Nanobody substitutions against a Paenibacillus multi-ubiquitin domain-containing protein

Target (possibly a single domain of the protein): MKPEDQEKDKNVQIFVNARPKTVEKKKLSYREVVELAFGSFDPNPSVVYTVTYSKGINDAKGSLVDGKDVMVHIGMVFHVTKTDKS

Starting nanobody, numbered sequentially along the chain: EVQLVESGGGLVQPGGSLRLSCTASGMIFSILAMGWYRQAPGNQRELAATIFDNGDTYYADSVKGRFTISRDKNTVYLQMNSLKPEDTAVYYCHLELRRGKYDSADYWGQGTQVTVSS

In silico complex, binder last:
Amino acid sequence: MKPEDQEKDKNVQIFVNARPKTVEKKKLSYREVVELAFGSFDPNPSVVYTVTYSKGINDAKGSLVDGKDVMVHIGMVFHVTKTDKS
Amino acid sequence: EVQLVESGGGLVQPGGSLRLSCTASGMIFSILAMGWYRQAPGNQRELAATIFDNGDTYYADSVKGRFTISRDKNTVYLQMNSLKPEDTAVYYCHLELRRGKYDSADYWGQGTQVTVSS
Repeated sequence: MKPEDQEKDKNVQIFVNARPKTVEKKKLSYREVVELAFGSFDPNPSVVYTVTYSKGINDAKGSLVDGKDVMVHIGMVFHVTKTDKS
Repeated sequence: EVQLVESGGGLVQPGGSLRLSCTASGMIFSILAMGWYRQAPGNQRELAATIFDNGDTYYADSVKGRFTISRDKNTVYLQMNSLKPEDTAVYYCHLELRRGKYDSADYWGQGTQVTVSS
């Protein structure tokens, strides 16, 4: 493994709610994806974010939940919705 | 106000070349990326090439080796060589500005038609 071969500082473009976003090629957490979508993350427990993705590594798709992350892949597509139950 | 001015499209024969340019103005935030997307009739808009603020570039597999993206200050260029009929599309300039760590704004040009007729 080369010292520089840890995917540091390489940028890729992904899509969050149909908008292109430039991110480093690394894991993104649930919270980070929400921040990409809305510019912030509301910590109020009455707020629920639903995060889904497609076009991940090996054409992966699924859901991302709080406390989890996913490795980004160039052209990966995220959809994020916000629901306030208060 | 952010403005994008595109030029360089047109009609060419297969094997021909075109150079697209796009100049951005009116920004109050730093440029994170500039690039070109394309949309053929009946298809979704797809990324063709991007140049990032650190100078790194990305090309879709379908254009790699034939297209070259470059940037000089606020102007991005796409040199398109060895054009094929399947390159026919409207090409859109894309600009991404960094407003914060996870906060960016994106802007699109009006599009310029590239037609490669056999």

All structures and effects on binding described here are computed predictions, not measurements.

Step 1. Y58N with D106A reduces predicted binding relative to the starting nanobody, our reference. In the reference, Y58 of CDR2 rests against target I74, and D106 of CDR3 forms a salt bridge with target R19. Asparagine offers less nonpolar surface and alanine has no charge, so either could be responsible. The variant cannot be placed reliably on the target, leaving its contacts unknown.

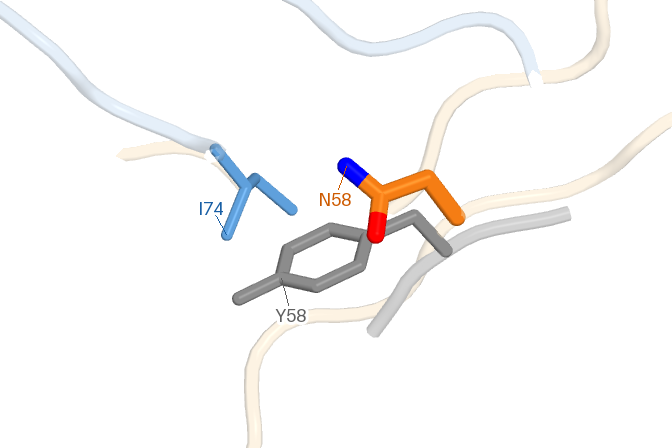
Y58N near I74, with the old side chain in gray, the new one in orange and target residues in blue. Each close-up shows one of several predicted models, with close polar atoms joined by dashes; the text goes by what most predictions agree on, which may be fewer bonds.

Step 2. F52N with S104N is predicted to weaken binding greatly. The CDR2 ring of F52 lies across target strand residues N11, V12, Q13 and T22, a surface that a small amide would struggle to cover. In CDR3, S104 hydrogen-bonds to target K21 through both backbone and side chain, and asparagine may fit that spot poorly. No dependable binding arrangement emerges.

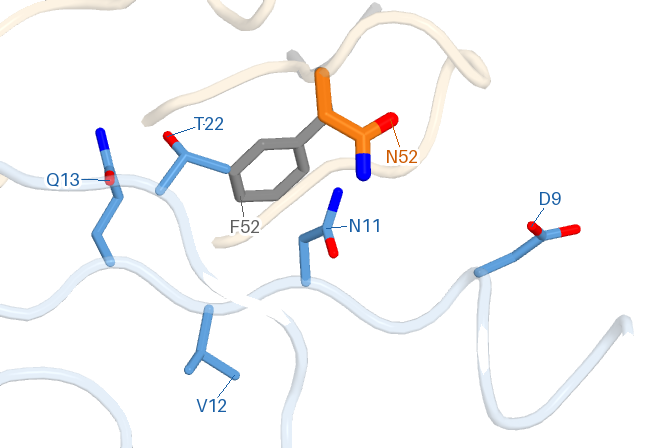
F52N with target D9, N11, V12, Q13 and T22.

Step 3. With H94S and Y102H, both in CDR3, predicted binding is reduced. H94 normally leans on target P20, while Y102 covers the helical residues E32, E35 and L36 and hydrogen-bonds to E32. Both replacements are smaller and plausibly leave these surfaces less well covered, although the variant's position is too uncertain to check.

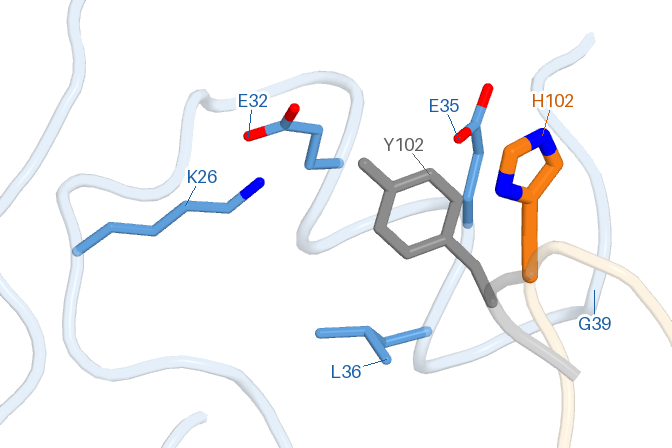
Y102H laid onto the reference pose, near target K26, E32, E35, L36 and G39.

Step 4. F52L plus S104D sharply reduces predicted binding. Leucine keeps position 52 hydrophobic but lacks the flat face that phenylalanine presents to the target strands. Aspartate might seem a natural partner for target K21, yet it replaces a compact hydroxyl with a charge that is costly to shield from water. With the complex poorly defined, the two effects cannot be separated.

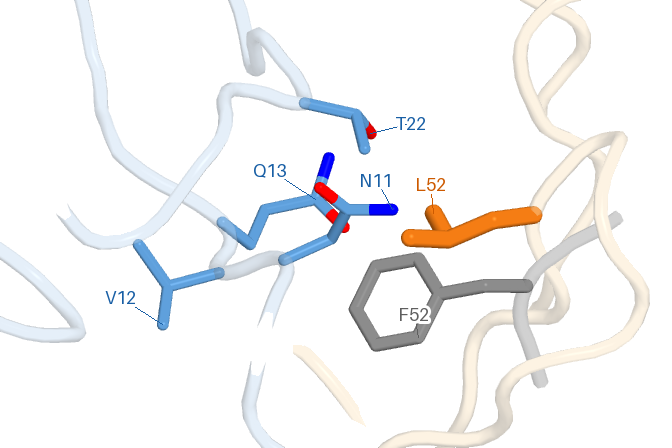
F52L with target N11, V12, Q13 and T22.

Step 5. L32Q and Y102S together are predicted to weaken binding substantially. L32 in CDR1 makes a nonpolar contact with target T22, which glutamine may reproduce poorly. Serine at 102 retains a hydroxyl but has neither the reach nor the bulk that tyrosine brings to the target helix. The variant finds no well-defined placement.

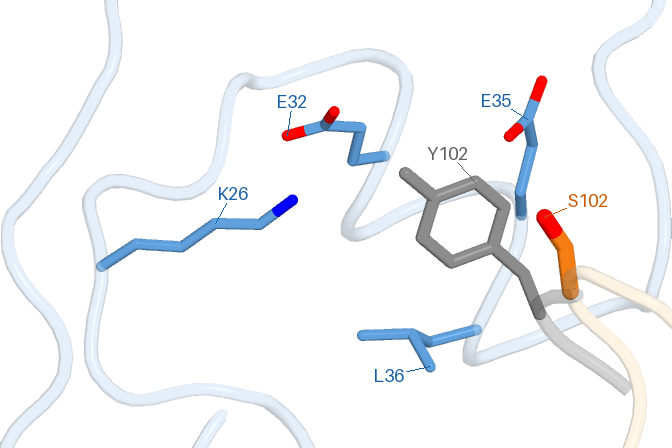
Y102S laid onto the reference pose, near target K26, E32, E35 and L36.

Step 6. For Y102A with S104N, predicted binding is again greatly reduced. Alanine is nonpolar but probably too short to span target E32, E35 and L36. Asparagine once more replaces the serine that bonds to target K21, so this CDR3 segment may be losing two neighboring holds. That remains an inference, because the modelled complex is unreliable.

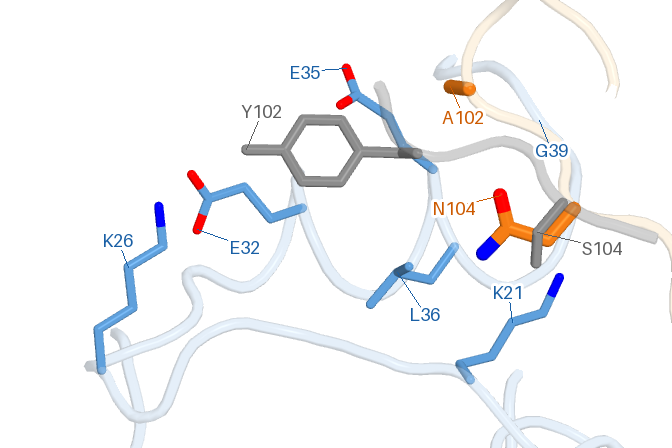
Y102A and S104N laid onto the reference pose, near target K21, K26, E32, E35, L36 and G39.

Step 7. T50V with D56Q, both in CDR2, improves predicted binding. T50 contacts and hydrogen-bonds to target Q13, whereas V50 only grazes it. D56 has no stable partner, but the longer Q56 lies against target N11 and hydrogen-bonds to its backbone. The extra reach, and perhaps the removal of a negative charge near target D9, could outweigh the lost bond, though neither substitution is tested alone. Both carry forward as the new reference.

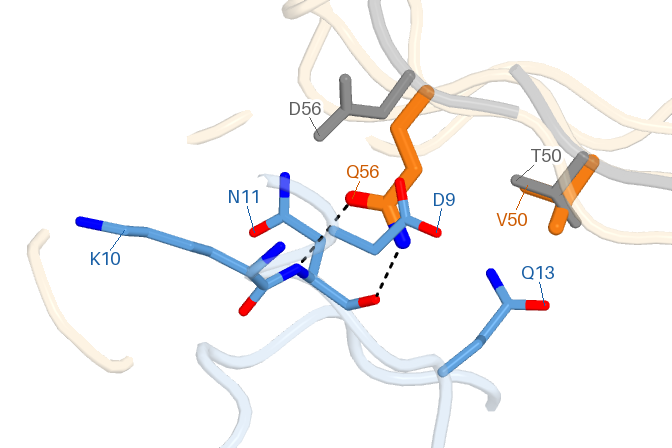
D56Q and T50V with target D9, K10, N11 and Q13.

Step 8. N54R with E96G is predicted to weaken binding severely. N54 in CDR2 only brushes target N11, but E96 in CDR3 sits against K21 and T22 and hydrogen-bonds to both the backbone and side chain of T22. Glycine removes that side chain and loosens the loop, making it the more obvious suspect. The bulky, charged arginine could also contribute, and there is no trustworthy structure to decide between them.

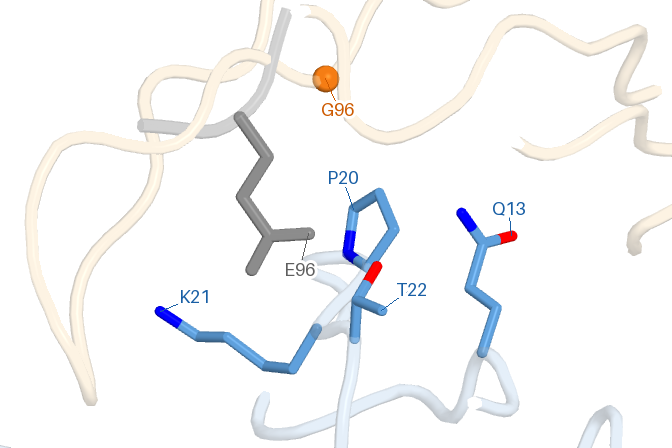
E96G with target Q13, P20, K21 and T22.

Step 9. Predicted binding is greatly reduced by N54Q with Y102T. In this reference, Y102 hydrogen-bonds to target K26 as well as E32, while still covering the helix. Short, branched threonine is unlikely to do either job. Lengthening the amide at 54 looks milder, but the variant's placement is too doubtful to rule it out.

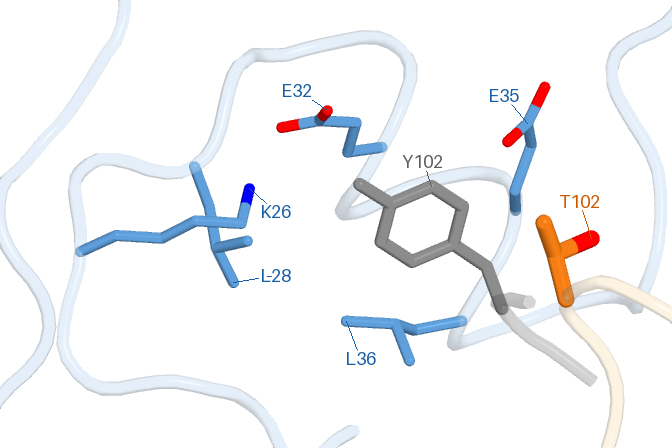
Y102T laid onto the reference pose, near target K26, L28, E32, E35 and L36.

Step 10. H94R with Y102W leaves predicted binding essentially unchanged. R94 keeps the contact with target P20 and adds a hydrogen bond to its backbone. W102 gives up the bonds to K26 and E32, but still covers the helix and extends to target L28. Elsewhere, binder L32 loses target T22, framework Y37 loses F15, and S104 loses its backbone bond to K21. Gains and losses appear to cancel, and the reference stays.

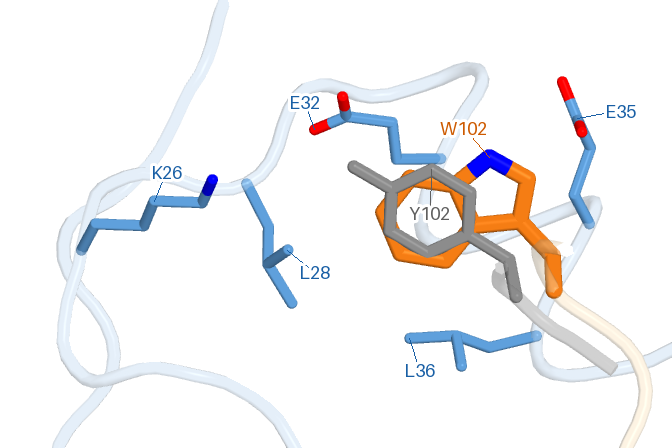
Y102W with target K26, L28, E32, E35 and L36.

Step 11. F52L with Y58W is predicted to weaken binding markedly. Leucine again removes the ring over the target strands, and tryptophan puts a larger ring where Y58 meets target I74, possibly crowding it. The model cannot settle on a complex. Since F52L now accompanies a large loss with two different partners, it is a likely contributor.

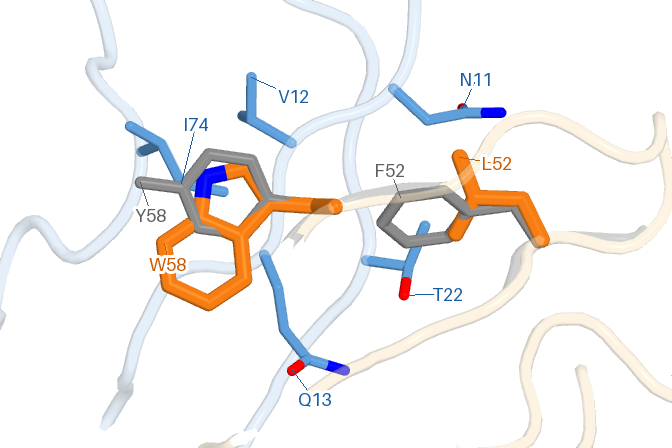
F52L and Y58W laid onto the reference pose, near target N11, V12, Q13, T22 and I74.

Step 12. With V50P and Y102D, predicted binding is heavily reduced. V50 hardly meets target Q13, but proline could distort the binder's own backbone at the base of CDR2. Aspartate at 102 strips away the ring and brings a negative charge toward target E32 and E35, where repulsion is expected. The resulting arrangement is too uncertain to yield contacts.

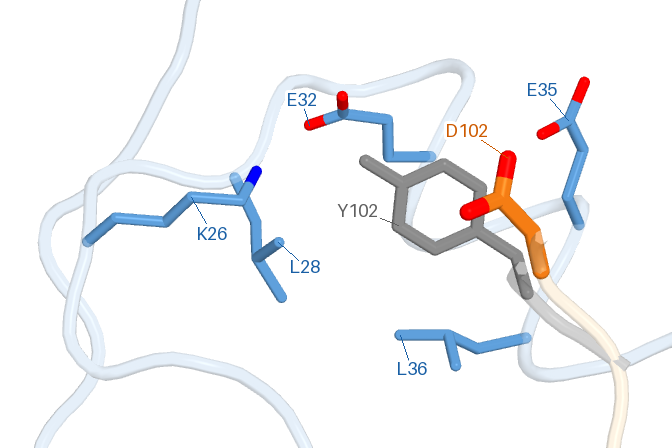
Y102D laid onto the reference pose, near target K26, L28, E32, E35 and L36.

Step 13. Y58S with Y102L is predicted to strengthen binding. L102 still covers target E32, E35 and L36, without tyrosine's hydrogen bonds to K26 and E32. This suggests that sufficient nonpolar bulk matters more here than those bonds, since it can meet both L36 and the hydrocarbon stems of the glutamates. S58 retains only a glancing touch on target I74, and binder L32 loses T22, so the contacts alone do not explain the gain. Both substitutions enter the reference.

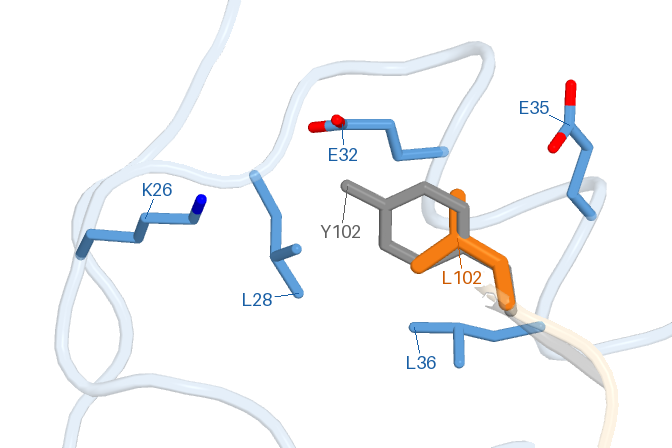
Y102L with target K26, L28, E32, E35 and L36.

Step 14. N54A with L102N strongly reduces predicted binding. In the current reference, N54 hydrogen-bonds to the backbone of target E7, while A54 has no lasting contact. N102 likewise loses the helix that leucine covers, and the nanobody shifts on the target. Asparagine is close to leucine in shape, which hints that polarity is a problem at 102, but the lost E7 bond may matter too.

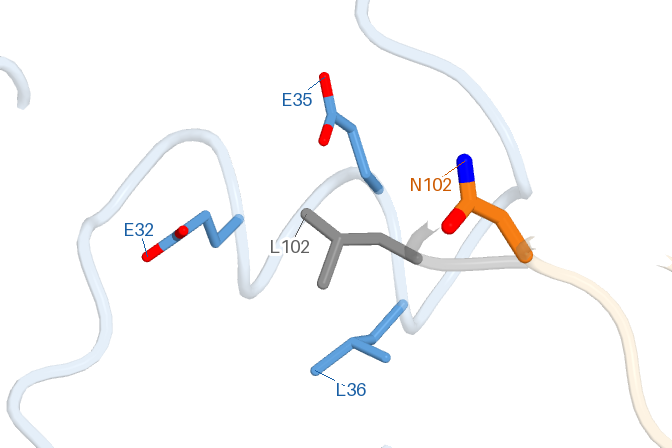
L102N with target E32, E35 and L36.

Step 15. N54H with L102Y is predicted to weaken binding by a wide margin. H54 rests against target N11 in place of the bond to the E7 backbone. Y102 covers the helix and regains its hydrogen bond to E32. Because tyrosine is accommodated in earlier references, suspicion falls on position 54, but the pairing prevents a firm assignment and the contacts do not account for so large a loss.

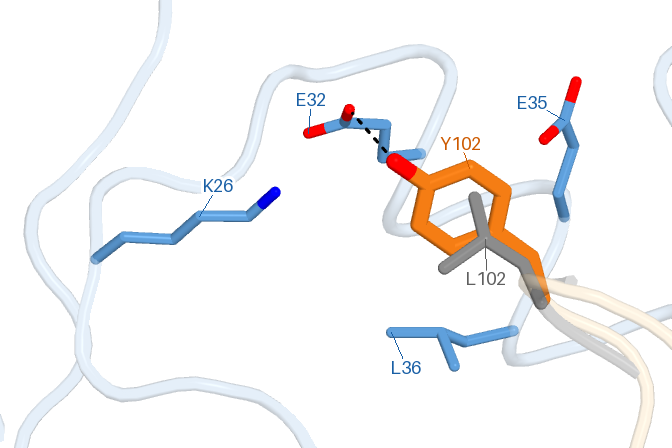
L102Y with target K26, E32, E35 and L36.

Step 16. With F52W and D106N, predicted binding is improved. W52 keeps target N11, V12 and T22, gives up Q13, and adds a hydrogen bond to T22, for which its ring NH is well suited. D106 by now only skims target R19 and P20, so there is no salt bridge left to lose. N106, whose amide can donate a hydrogen bond, engages the P20 backbone. Binder L32 also regains T22. Either substitution could drive the gain, and both are kept.

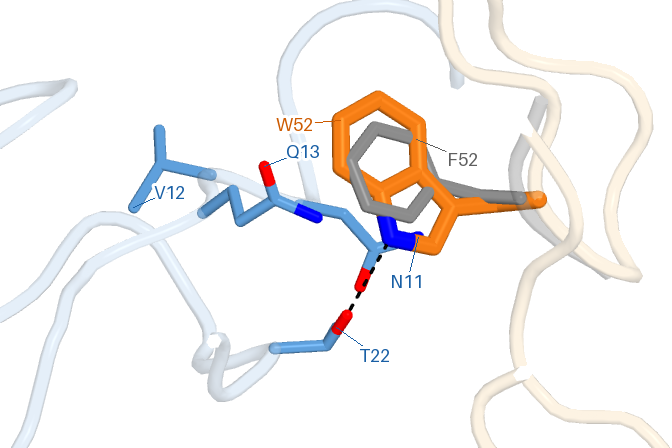
F52W with target N11, V12, Q13 and T22.

The step 16 design is the best overall, with predicted binding greatly improved over the start and a confidently modelled interface. It carries T50V, F52W, D56Q, Y58S, Y102L and D106N.

Final nanobody: EVQLVESGGGLVQPGGSLRLSCTASGMIFSILAMGWYRQAPGNQRELAAVIWDNGQTSYADSVKGRFTISRDKNTVYLQMNSLKPEDTAVYYCHLELRRGKLDSANYWGQGTQVTVSS

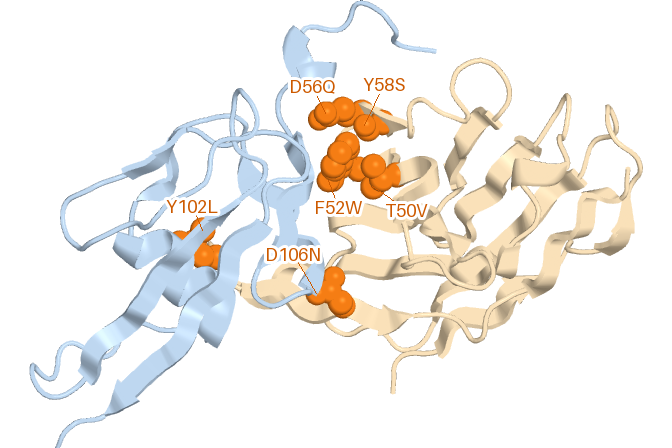
The whole final complex, with the target in pale blue, the binder in pale orange and side chains that differ from the start as orange spheres.

So what does this target want? Every substitution comes in a pair, so preferences at single positions are inferred. On the target strands around N11, V12 and T22, the predictions favor a broad aromatic at binder position 52, with tryptophan supplying a hydrogen bond as well. They also favor a long neutral amide at 56 to reach D9 and N11. Against the helical patch of E32, E35 and L36, they favor a sizeable, largely nonpolar residue at 102: leucine is in the best design, and tyrosine or tryptophan can be accommodated.

Target P20 to T22 calls for close contact and well-placed hydrogen bonds. The binder meets P20 with H94, framework Y37 and W108, and a neutral amide at 106. It meets K21 and T22 with S104, E96 and L32. Y37 also contacts F15 and bonds to Q13, although it and W108 are never varied. The original contacts at 50 and 58 appear dispensable.

The predictions argue against small, strongly polar or acidic residues at 102, losing the ring at 52, glycine at 96 and proline at 50. They also favor leaving N54 and S104 alone, since every pair that changes either one greatly reduces predicted binding.